# An antibody Fv against a bacterial ParE-like toxin domain

The binder covers a mixed surface on its target, a bacterial ParE-like toxin domain-containing protein: a helix bearing a tryptophan and exposed glutamates, plus hydrophobic residues on nearby strands and a second helix. Every effect on binding described here, like every structure, is computed rather than measured.

Target sequence: MRHFASPSYWECYERLPENIRNIANKNFKLLKTNPSLPSLHLKKVKRYYSVRIGMKYRALGIGIKEGILWFWIGTHSEYDKIISQIG

Starting antibody Fv: VH: EVQLVESGGGLVQPGGSLRLSCVASGFTFSSYSMNWVRQAPGKGLEWLSYIYRSGSNKYYADSVKGRFTISRDNAKNSMYLQMNSLRAEDTAVYYCVRVRTPIINALITVVFESWGQGTLVTVSS VL: DIVMTQSPLSLPVTPGEPASISCRSSQSLVQLGVNKLDWYLQKPGQSPQLLIYLATIRASGVPDRFSGSGSGTDFTLKISRVEAEDVGVYYCMQSLLGLTFGQGTRLEIK

Here is the predicted structure of the unmutated complex.
């Protein structure tokens, strides 16, 4: 499973606190090497994927031909709003 | 008014190096991601490199990865492109581009809203 | 990489008549209901300028005669009545996976 990050993901990332950016970097590295690790909480809803970034943050990905394209990272409350729109 | 002014273009031999500059005015430079896009004579547009607001995250097109380095100095409202190991196919007008990031359906999107006038680089023996 | 294919590559048009330019991507550009597809116009001797973003939204100052449509992999730019000032090269661009332009469509007055 290959993992990519879109320009949109990095625009979100640039808005995060430094400590959250550090956790995101670590978790993205773990996604590439050990995606089954329980602390990542990698899950799929239709063609969307999510992972945990610490306790208060989540990242979203979309399935593409080459693997998973991560396009968003933000707070858990923002994540819940986005997920409620996925029908 | 947003202005982006490229400079540093010129004639250079294959294998040579050149540094392009883009000086920005009319907006808070440190709040915007920036890009380089080029256009070979009589050809289409080619995206080259993306640098985020802080300057720490960068992307490159495969055609220039390893040879070109994007950087920025937010205190000087400037972005740079260091071009090494130049080839004839690098001959082009080079554009500085400011990104706008509209938020639609909770997505931050990426739009090339403002473009400079371009600076010509000619790589020829 | 996502390949962007434009047609036609050359489009001669009589002033006052409509024009239509197609852009096709090698994979879907939809993300959370948003199409990551933009249109740019490069007039002769000028830098490119944003025309339409996110498939359908006109940029500031762009006349109503320009409209964008389509979703997924197939997109269209339409000019309802071509004017002399519309001459130039039209490019589509995707921003989903990296950033890739189409080859361009040269619109000319016949």
């Amino acid at each position: 499973m290959r993992h990519f990050a879109s320009p949109s993901y990095w625009e979100c990332y640039e808005r995060l606190p430094e400590n959250i950016r550090n956790i995101a970097n670590k978790n993205f590295k773990l996604l590439k090497t050990n995606p089954s690790l329980p602390s990542l909480h990698l899950k799929k809803v239709k063609r969307y994927y999510s992972v945990r970034i610490g306790m208060k943050y989540r990242a979203l990905g979309i399935g593409i031909k080459e693997g998973i394209l991560w396009f968003w990272i933000g707070t858990h409350s923002e994540y819940d709003k986005i997920i409620s729109q996925i029908g | 008014e947003v202005q982006l002014v490229e400079s540093g273009g010129g004639l250079v031999q294959p294998g040579g190096s050149l540094r392009l500059s883009c000086v920005a005015s009319g907006f808070t430079f440190s709040s915007y991601s920036m890009n380089w896009v080029r256009q070979a004579p009589g050809k289409g547009l080619e995206w080259l490199s993306y640098i985020y607001r802080s300057g720490s995250n960068k992307y490159y097109a495969d055609s220039v990865k390893g040879r070109f380095t994007i950087s920025r100095d937010n205190a000087k409202n400037s972005m740079y492109l260091q071009m090494n190991s130049l080839r004839a196919e690098d001959t082009a007008v080079y554009y500085c581009v400011r990104v706008r990031t509209p938020i639609i359906n909770a997505l931050i999107t990426v739009v090339f809203e403002s473009w400079g006038q371009g600076t010509l680089v000619t790589v020829s023996s | 990489d996502i390949v962007m294919t434009q047609s036609p590559l050359s489009l001669p048009v009589t002033p006052g008549e409509p024009a239509s330019i197609s852009c096709r991507s090698s994979q879907s550009l939809v993300q959370l209901g948003v199409n990551k597809l933009d249109w740019y116009l490069q007039k002769p001797g000028q830098s490119p300028q944003l025309l339409i973003y996110l498939a359908t939204i006109r940029a500031s100052g762009v006349p109503d005669r320009f409209s964008g449509s389509g979703s997924g992999t197939d997109f269209t730019l339409k000019i309802s009545r071509v004017e002399a000032e519309d001459v130039g090269v039209y490019y589509c661009m995707q921003s989903l996976l990296g950033l890739t332009f189409g080859q361009g469509t040269r619109l000319e007055i016949k």

Residues are numbered sequentially along each chain. Binder residues are marked heavy-chain or light-chain, and each variant is compared with the baseline, the best design so far.

## Heavy-chain Y59V

Heavy-chain Y59, in CDR-H2, makes no lasting contact with the target. Does it matter if valine takes its place?

The replacement is expected to enhance affinity, and it enters the baseline. Valine has no consistent contact at this stage either, so the contacts leave the gain unexplained.

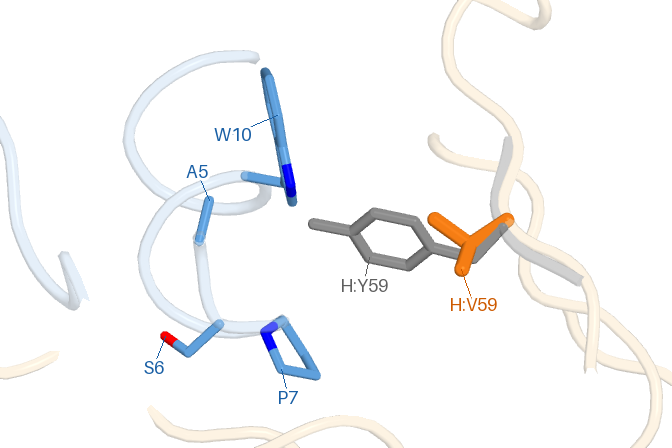
Heavy-chain Y59V, with the old side chain in gray, the new one in orange, and target A5, S6, P7 and W10 in blue. Only one of the repeated predictions is pictured each time, with dashes for its possible hydrogen bonds; the discussion ignores those that don't recur across predictions.

## Heavy-chain R53Q

Heavy-chain R53, in CDR-H2, holds its positive charge near that of target R15. What does neutral glutamine do here?

Predicted affinity stays about the same, and the baseline stands. Glutamine removes the like-charge pairing and hydrogen-bonds to target E11, which suggests that neither interaction carries much weight.

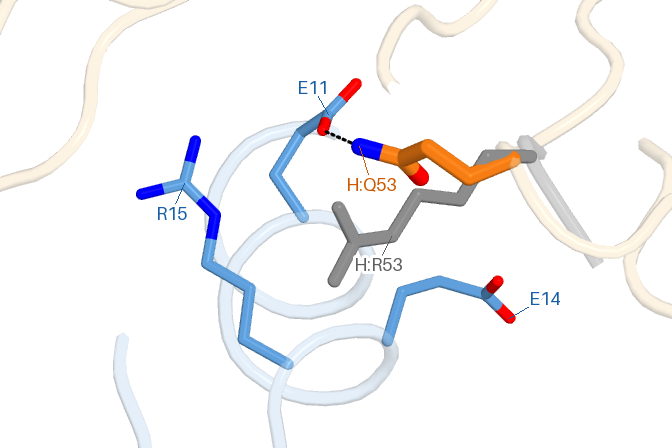
Heavy-chain R53Q beside target E11, E14 and R15.

## Heavy-chain Y52R

Heavy-chain Y52, in CDR-H2, rests against target W10, E11 and E14. How does arginine fare on this acidic helix?

It is expected to reduce affinity sharply and is dropped. Arginine meets target W10 and Y13 and forms a salt bridge with E14. However, heavy-chain S54 loses its backbone hydrogen bond to target E14, and heavy-chain I108 and light-chain K36 lose their bonds to target S8. That disruption probably outweighs the new charge pair.

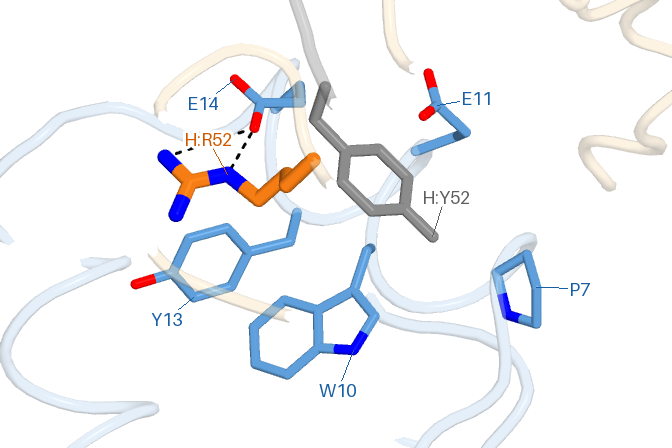
Heavy-chain Y52R with target P7, W10, E11, Y13 and E14.

## Heavy-chain Y52Q

What if uncharged glutamine replaces the heavy-chain Y52 ring that lies on target W10, E11 and E14?

This variant is expected to reduce affinity, so tyrosine stays. Glutamine hydrogen-bonds to target E14 and the W10 backbone, but the binder shifts. Heavy-chain S54 loses its bonds to target E14, and heavy-chain L107 leaves target F71. The local gains seem to come at the expense of the wider fit.

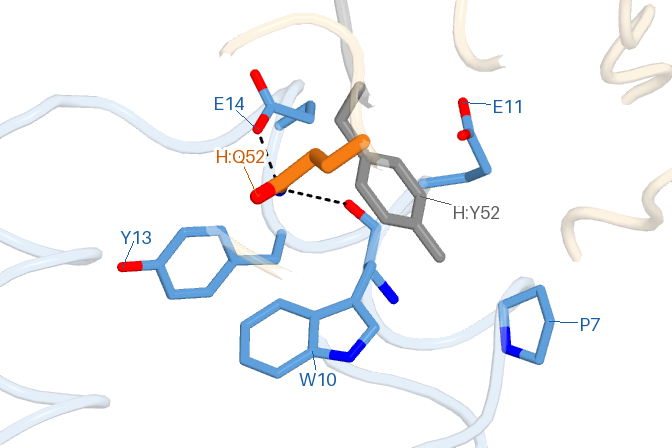
Heavy-chain Y52Q with target P7, W10, E11, Y13 and E14.

## Heavy-chain R53A

Heavy-chain R53 still sits near positively charged target R15. What follows from trimming it to alanine?

Little change in affinity is expected, and the baseline keeps arginine. Alanine only grazes target E14, while contacts lapse between heavy-chain Y50 and target P7, and between light-chain Q27 and target K65. The long side chain appears to bring little net benefit or cost.

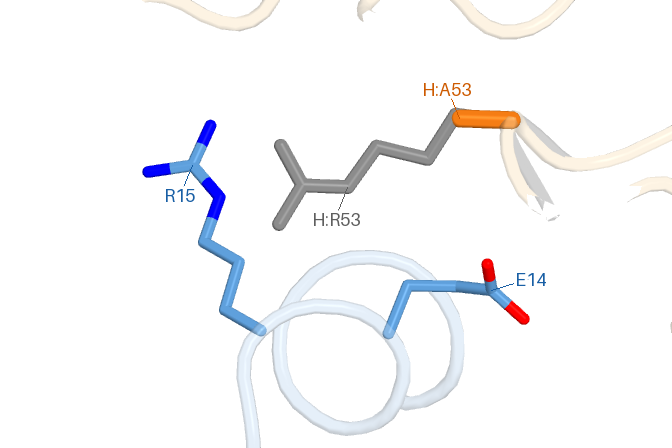
Heavy-chain R53A near target E14 and R15.

## Heavy-chain Y52G

Glycine removes the whole side chain with which heavy-chain Y52 touches target W10, E11 and E14. How does the interface respond?

The replacement is expected to enhance affinity and joins heavy-chain Y59V in the baseline. Glycine hardly reaches target E14, but heavy-chain W47 and Y50 now lie against target W10, and the heavy-chain R53 backbone bonds to target E14. Some contacts go, including a hydrogen bond from heavy-chain S54 to target E14. The vacated space plausibly lets the helix settle against neighboring aromatic rings, whereas arginine and glutamine occupy it with polar groups that need partners of their own.

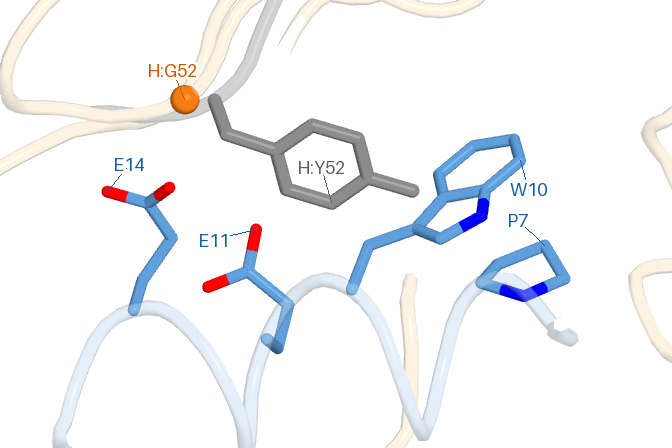
Heavy-chain Y52G with target P7, W10, E11 and E14.

## Heavy-chain R53A revisited

Heavy-chain R53 now forms a salt bridge with target E11 and contacts E14 through packing and a backbone hydrogen bond, while remaining near R15. What does alanine do in this setting?

Expected affinity is again about level, and the baseline is unchanged. Alanine keeps the backbone bond, and heavy-chain S54 regains a hydrogen bond to target E14, perhaps offsetting the lost salt bridge.

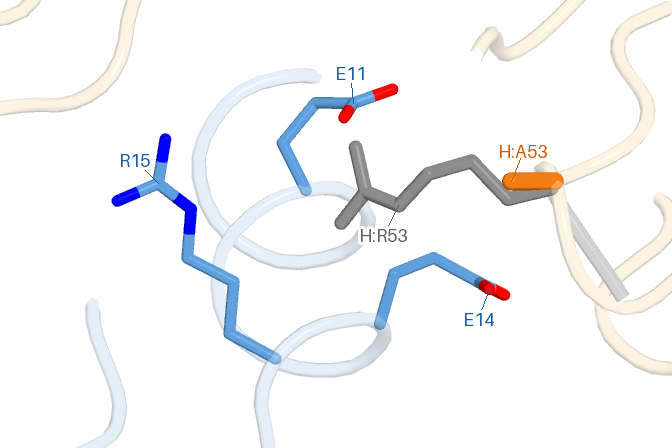
Heavy-chain R53A beside target E11, E14 and R15.

## Heavy-chain I108N

In CDR-H3, heavy-chain I108 lies along target E11, C12 and R15, and its backbone bonds to target S8. How does polar asparagine compare?

The two are predicted to bind similarly, so isoleucine remains. Asparagine keeps these contacts except the one with R15. Elsewhere, new hydrogen bonds reach target E11 and S6 while the heavy-chain R53 salt bridge disappears, so gains and losses may cancel.

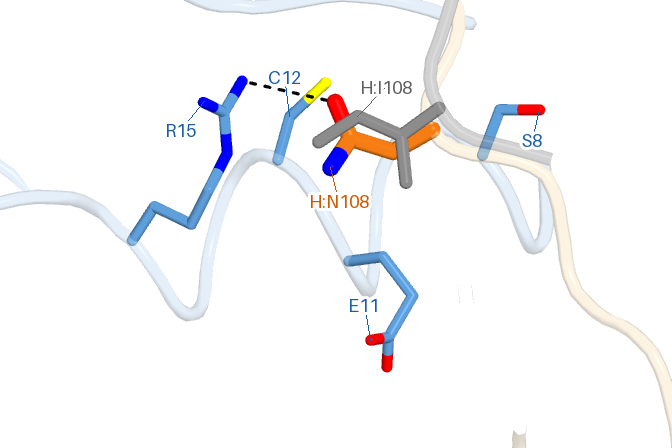
Heavy-chain I108N with target S8, E11, C12 and R15.

## Heavy-chain A106L

Heavy-chain A106, also in CDR-H3, touches target I82 on the second helix. What comes of enlarging it to leucine?

No clear change in affinity is expected, and the variant is set aside. Leucine reaches target K81 as well as I82, but extra contact with a flexible lysine probably adds little.

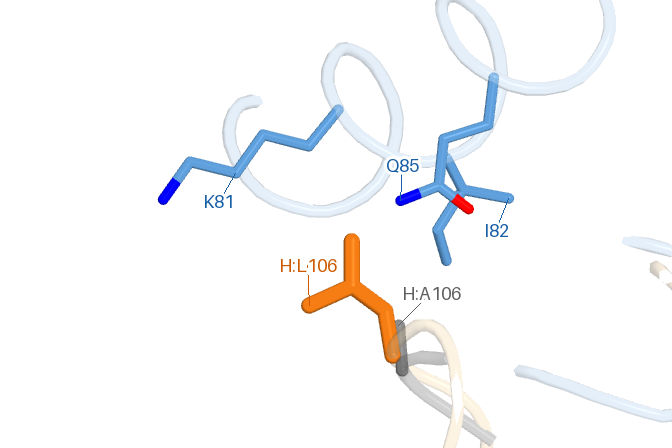
Heavy-chain A106L near target K81, I82 and Q85.

## Light-chain S95Y

Light-chain S95, in CDR-L3, only brushes target P7. What happens with a tyrosine ring in its place?

The replacement is expected to reduce affinity and is not kept. Tyrosine makes equally faint contact with target P7, although heavy-chain L107 gains contact with target W72. The ring may be awkward to accommodate, but the contacts show no clear cause.

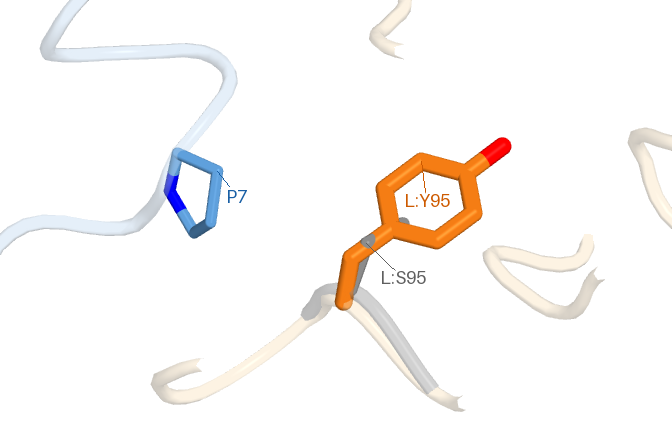
Light-chain S95Y beside target P7.

## Light-chain Q31V

Light-chain Q31, in CDR-L1, leans on the strand residue F71 of the target. How does shorter, branched valine fare?

Valine is expected to enhance affinity and becomes part of the baseline. It touches both target I62 and F71. Light-chain Q27 also gains contact with target K65, and the light-chain L96 backbone bonds to target S6. A compact nonpolar group likely suits this hydrophobic patch better than an amide, which must give up water to lie there.

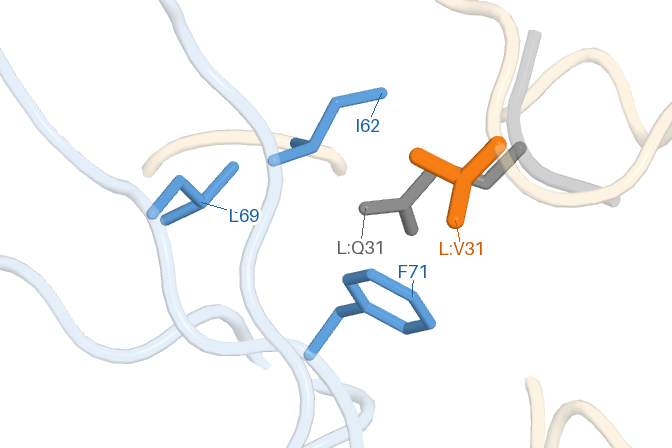
Light-chain Q31V with target I62, L69 and F71.

## Light-chain L96F

Light-chain L96, in CDR-L3, contacts target L69 and makes a backbone hydrogen bond to target S6. What is the effect of phenylalanine?

It is expected to reduce affinity, so leucine stays. The ring reaches target I62, I64 and L69, but the S6 bond is gone and light-chain Q27 loses its hold on target K65. The added bulk seems to displace interactions worth more than the extra hydrophobic contact.

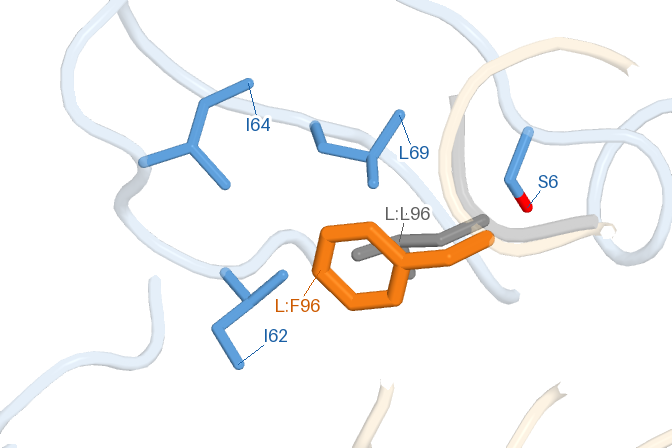
Light-chain L96F with target S6, I62, I64 and L69.

## Light-chain L97N

Next along CDR-L3, light-chain L97 sits against target F4. Does asparagine make a difference?

Predicted affinity hardly moves, and the baseline holds. Asparagine contacts target L69 instead, suggesting that the contact with F4 is replaceable.

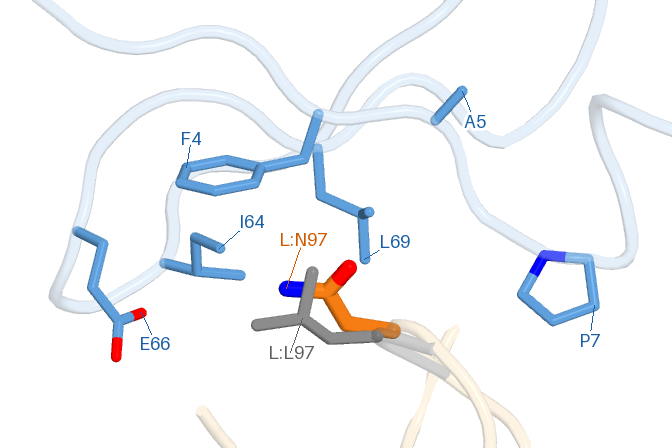
Light-chain L97N amid target F4, A5, P7, I64, E66 and L69.

## Light-chain L32I

Light-chain L32, in CDR-L1, nestles among target Y48, F71 and I82, with its backbone bonded to Y48. What does its isomer isoleucine change?

Affinity is expected to remain much the same, and leucine is retained. Isoleucine preserves those contacts and adds target I86, while heavy-chain L107 reaches target I82. Either aliphatic shape apparently fills the site adequately.

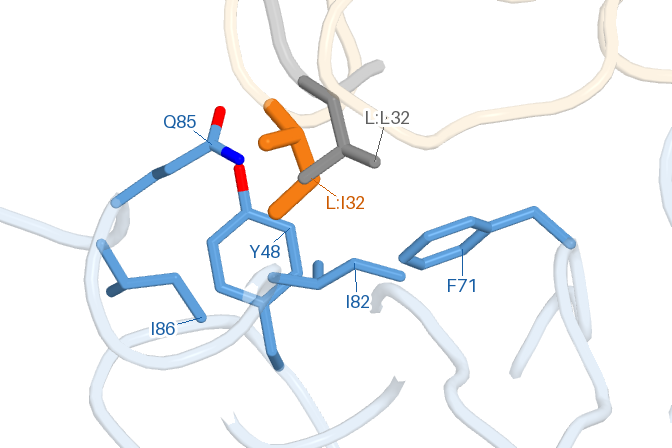
Light-chain L32I with target Y48, F71, I82, Q85 and I86.

## Heavy-chain R53N

In the current baseline, heavy-chain R53 lies against target E14 and hydrogen-bonds to it through both backbone and side chain. How does asparagine do?

The variant is expected to match the baseline closely in affinity and is not adopted. Only the bond from the binder's backbone survives. As with glutamine and alanine, the side chain here seems to matter little.

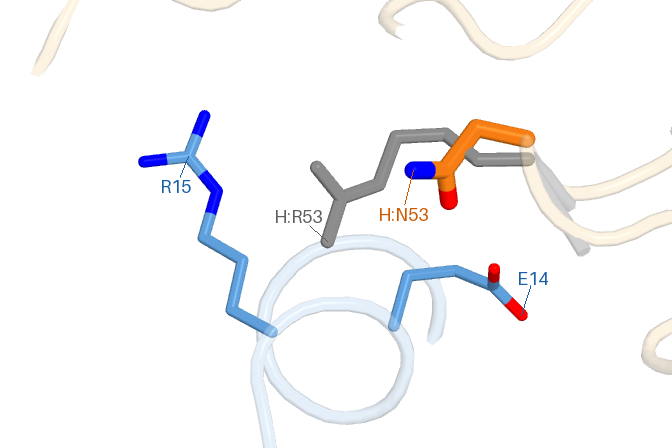
Heavy-chain R53N near target E14 and R15.

## Heavy-chain S33R

Heavy-chain S33, in CDR-H1, hydrogen-bonds to target E11. What if that glutamate faces an arginine?

The replacement is expected to reduce affinity greatly, and serine stays. Arginine forms a salt bridge with target E11 and touches E14, but heavy-chain W47 parts from target W10, and heavy-chain I108 and light-chain K36 lose their bonds to target S8. As with heavy-chain Y52R, the long side chain probably unseats the helix.

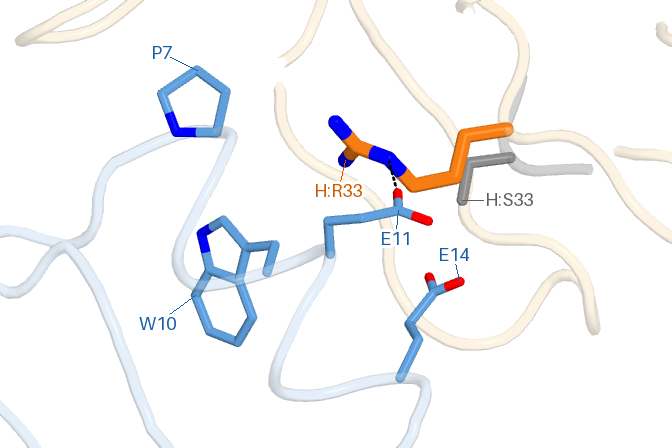
Heavy-chain S33R with target P7, W10, E11 and E14.

## Heavy-chain Y50F

Heavy-chain Y50, in CDR-H2, presses against target W10 and E11 and hydrogen-bonds to E11. What happens when phenylalanine leaves the ring without its hydroxyl?

This is expected to reduce affinity, so the baseline keeps tyrosine. Phenylalanine merely skims target W10, E11 and E14. Heavy-chain W47 and light-chain L99 lose contact with target W10, and light-chain L96 loses its bond to target S6. The hydroxyl likely anchors the ring and the packing around it.

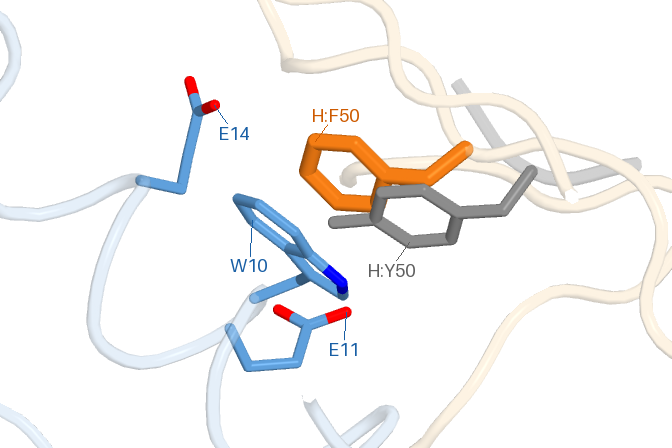
Heavy-chain Y50F beside target W10, E11 and E14.

## The resulting design

The best design carries heavy-chain Y52G/Y59V and light-chain Q31V, which together are expected to enhance affinity greatly over the start. In its confidently predicted interface, heavy-chain V59 now touches target W10.

Final sequence: VH: EVQLVESGGGLVQPGGSLRLSCVASGFTFSSYSMNWVRQAPGKGLEWLSYIGRSGSNKVYADSVKGRFTISRDNAKNSMYLQMNSLRAEDTAVYYCVRVRTPIINALITVVFESWGQGTLVTVSS VL: DIVMTQSPLSLPVTPGEPASISCRSSQSLVVLGVNKLDWYLQKPGQSPQLLIYLATIRASGVPDRFSGSGSGTDFTLKISRVEAEDVGVYYCMQSLLGLTFGQGTRLEIK

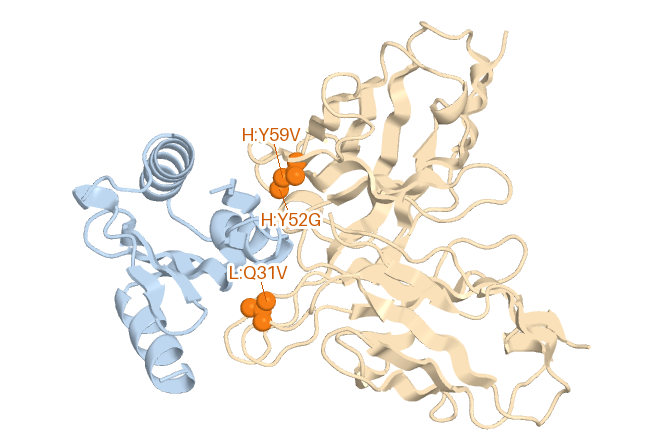
The whole final complex, with the target in pale blue, the binder in pale orange and side chains that differ from the start as orange spheres.

## What this target wants from a binder

On the acidic helix, the predictions favor close fit over added positive charge. Target E11 takes hydrogen bonds from the hydroxyls of heavy-chain S33 and Y50. Glycine at heavy-chain 52 appears to make room for target W10 to meet heavy-chain W47, Y50 and V59 and light-chain L99.

On the strands, they favor modest aliphatic side chains: valine at light-chain 31 against target I62 and F71, leucine or isoleucine at light-chain 32, and leucine at light-chain 96. Heavy-chain 53, 106 and 108 and light-chain 97 tolerate the replacements tried without clear predicted gain.

The predictions disfavor arginine or glutamine at heavy-chain 52, arginine at heavy-chain 33, loss of the heavy-chain Y50 hydroxyl, and the aromatic replacements at light-chain 95 and 96. The largest predicted losses both gain a salt bridge while losing hydrogen bonds to target S8, so a new contact is best judged together with what it displaces.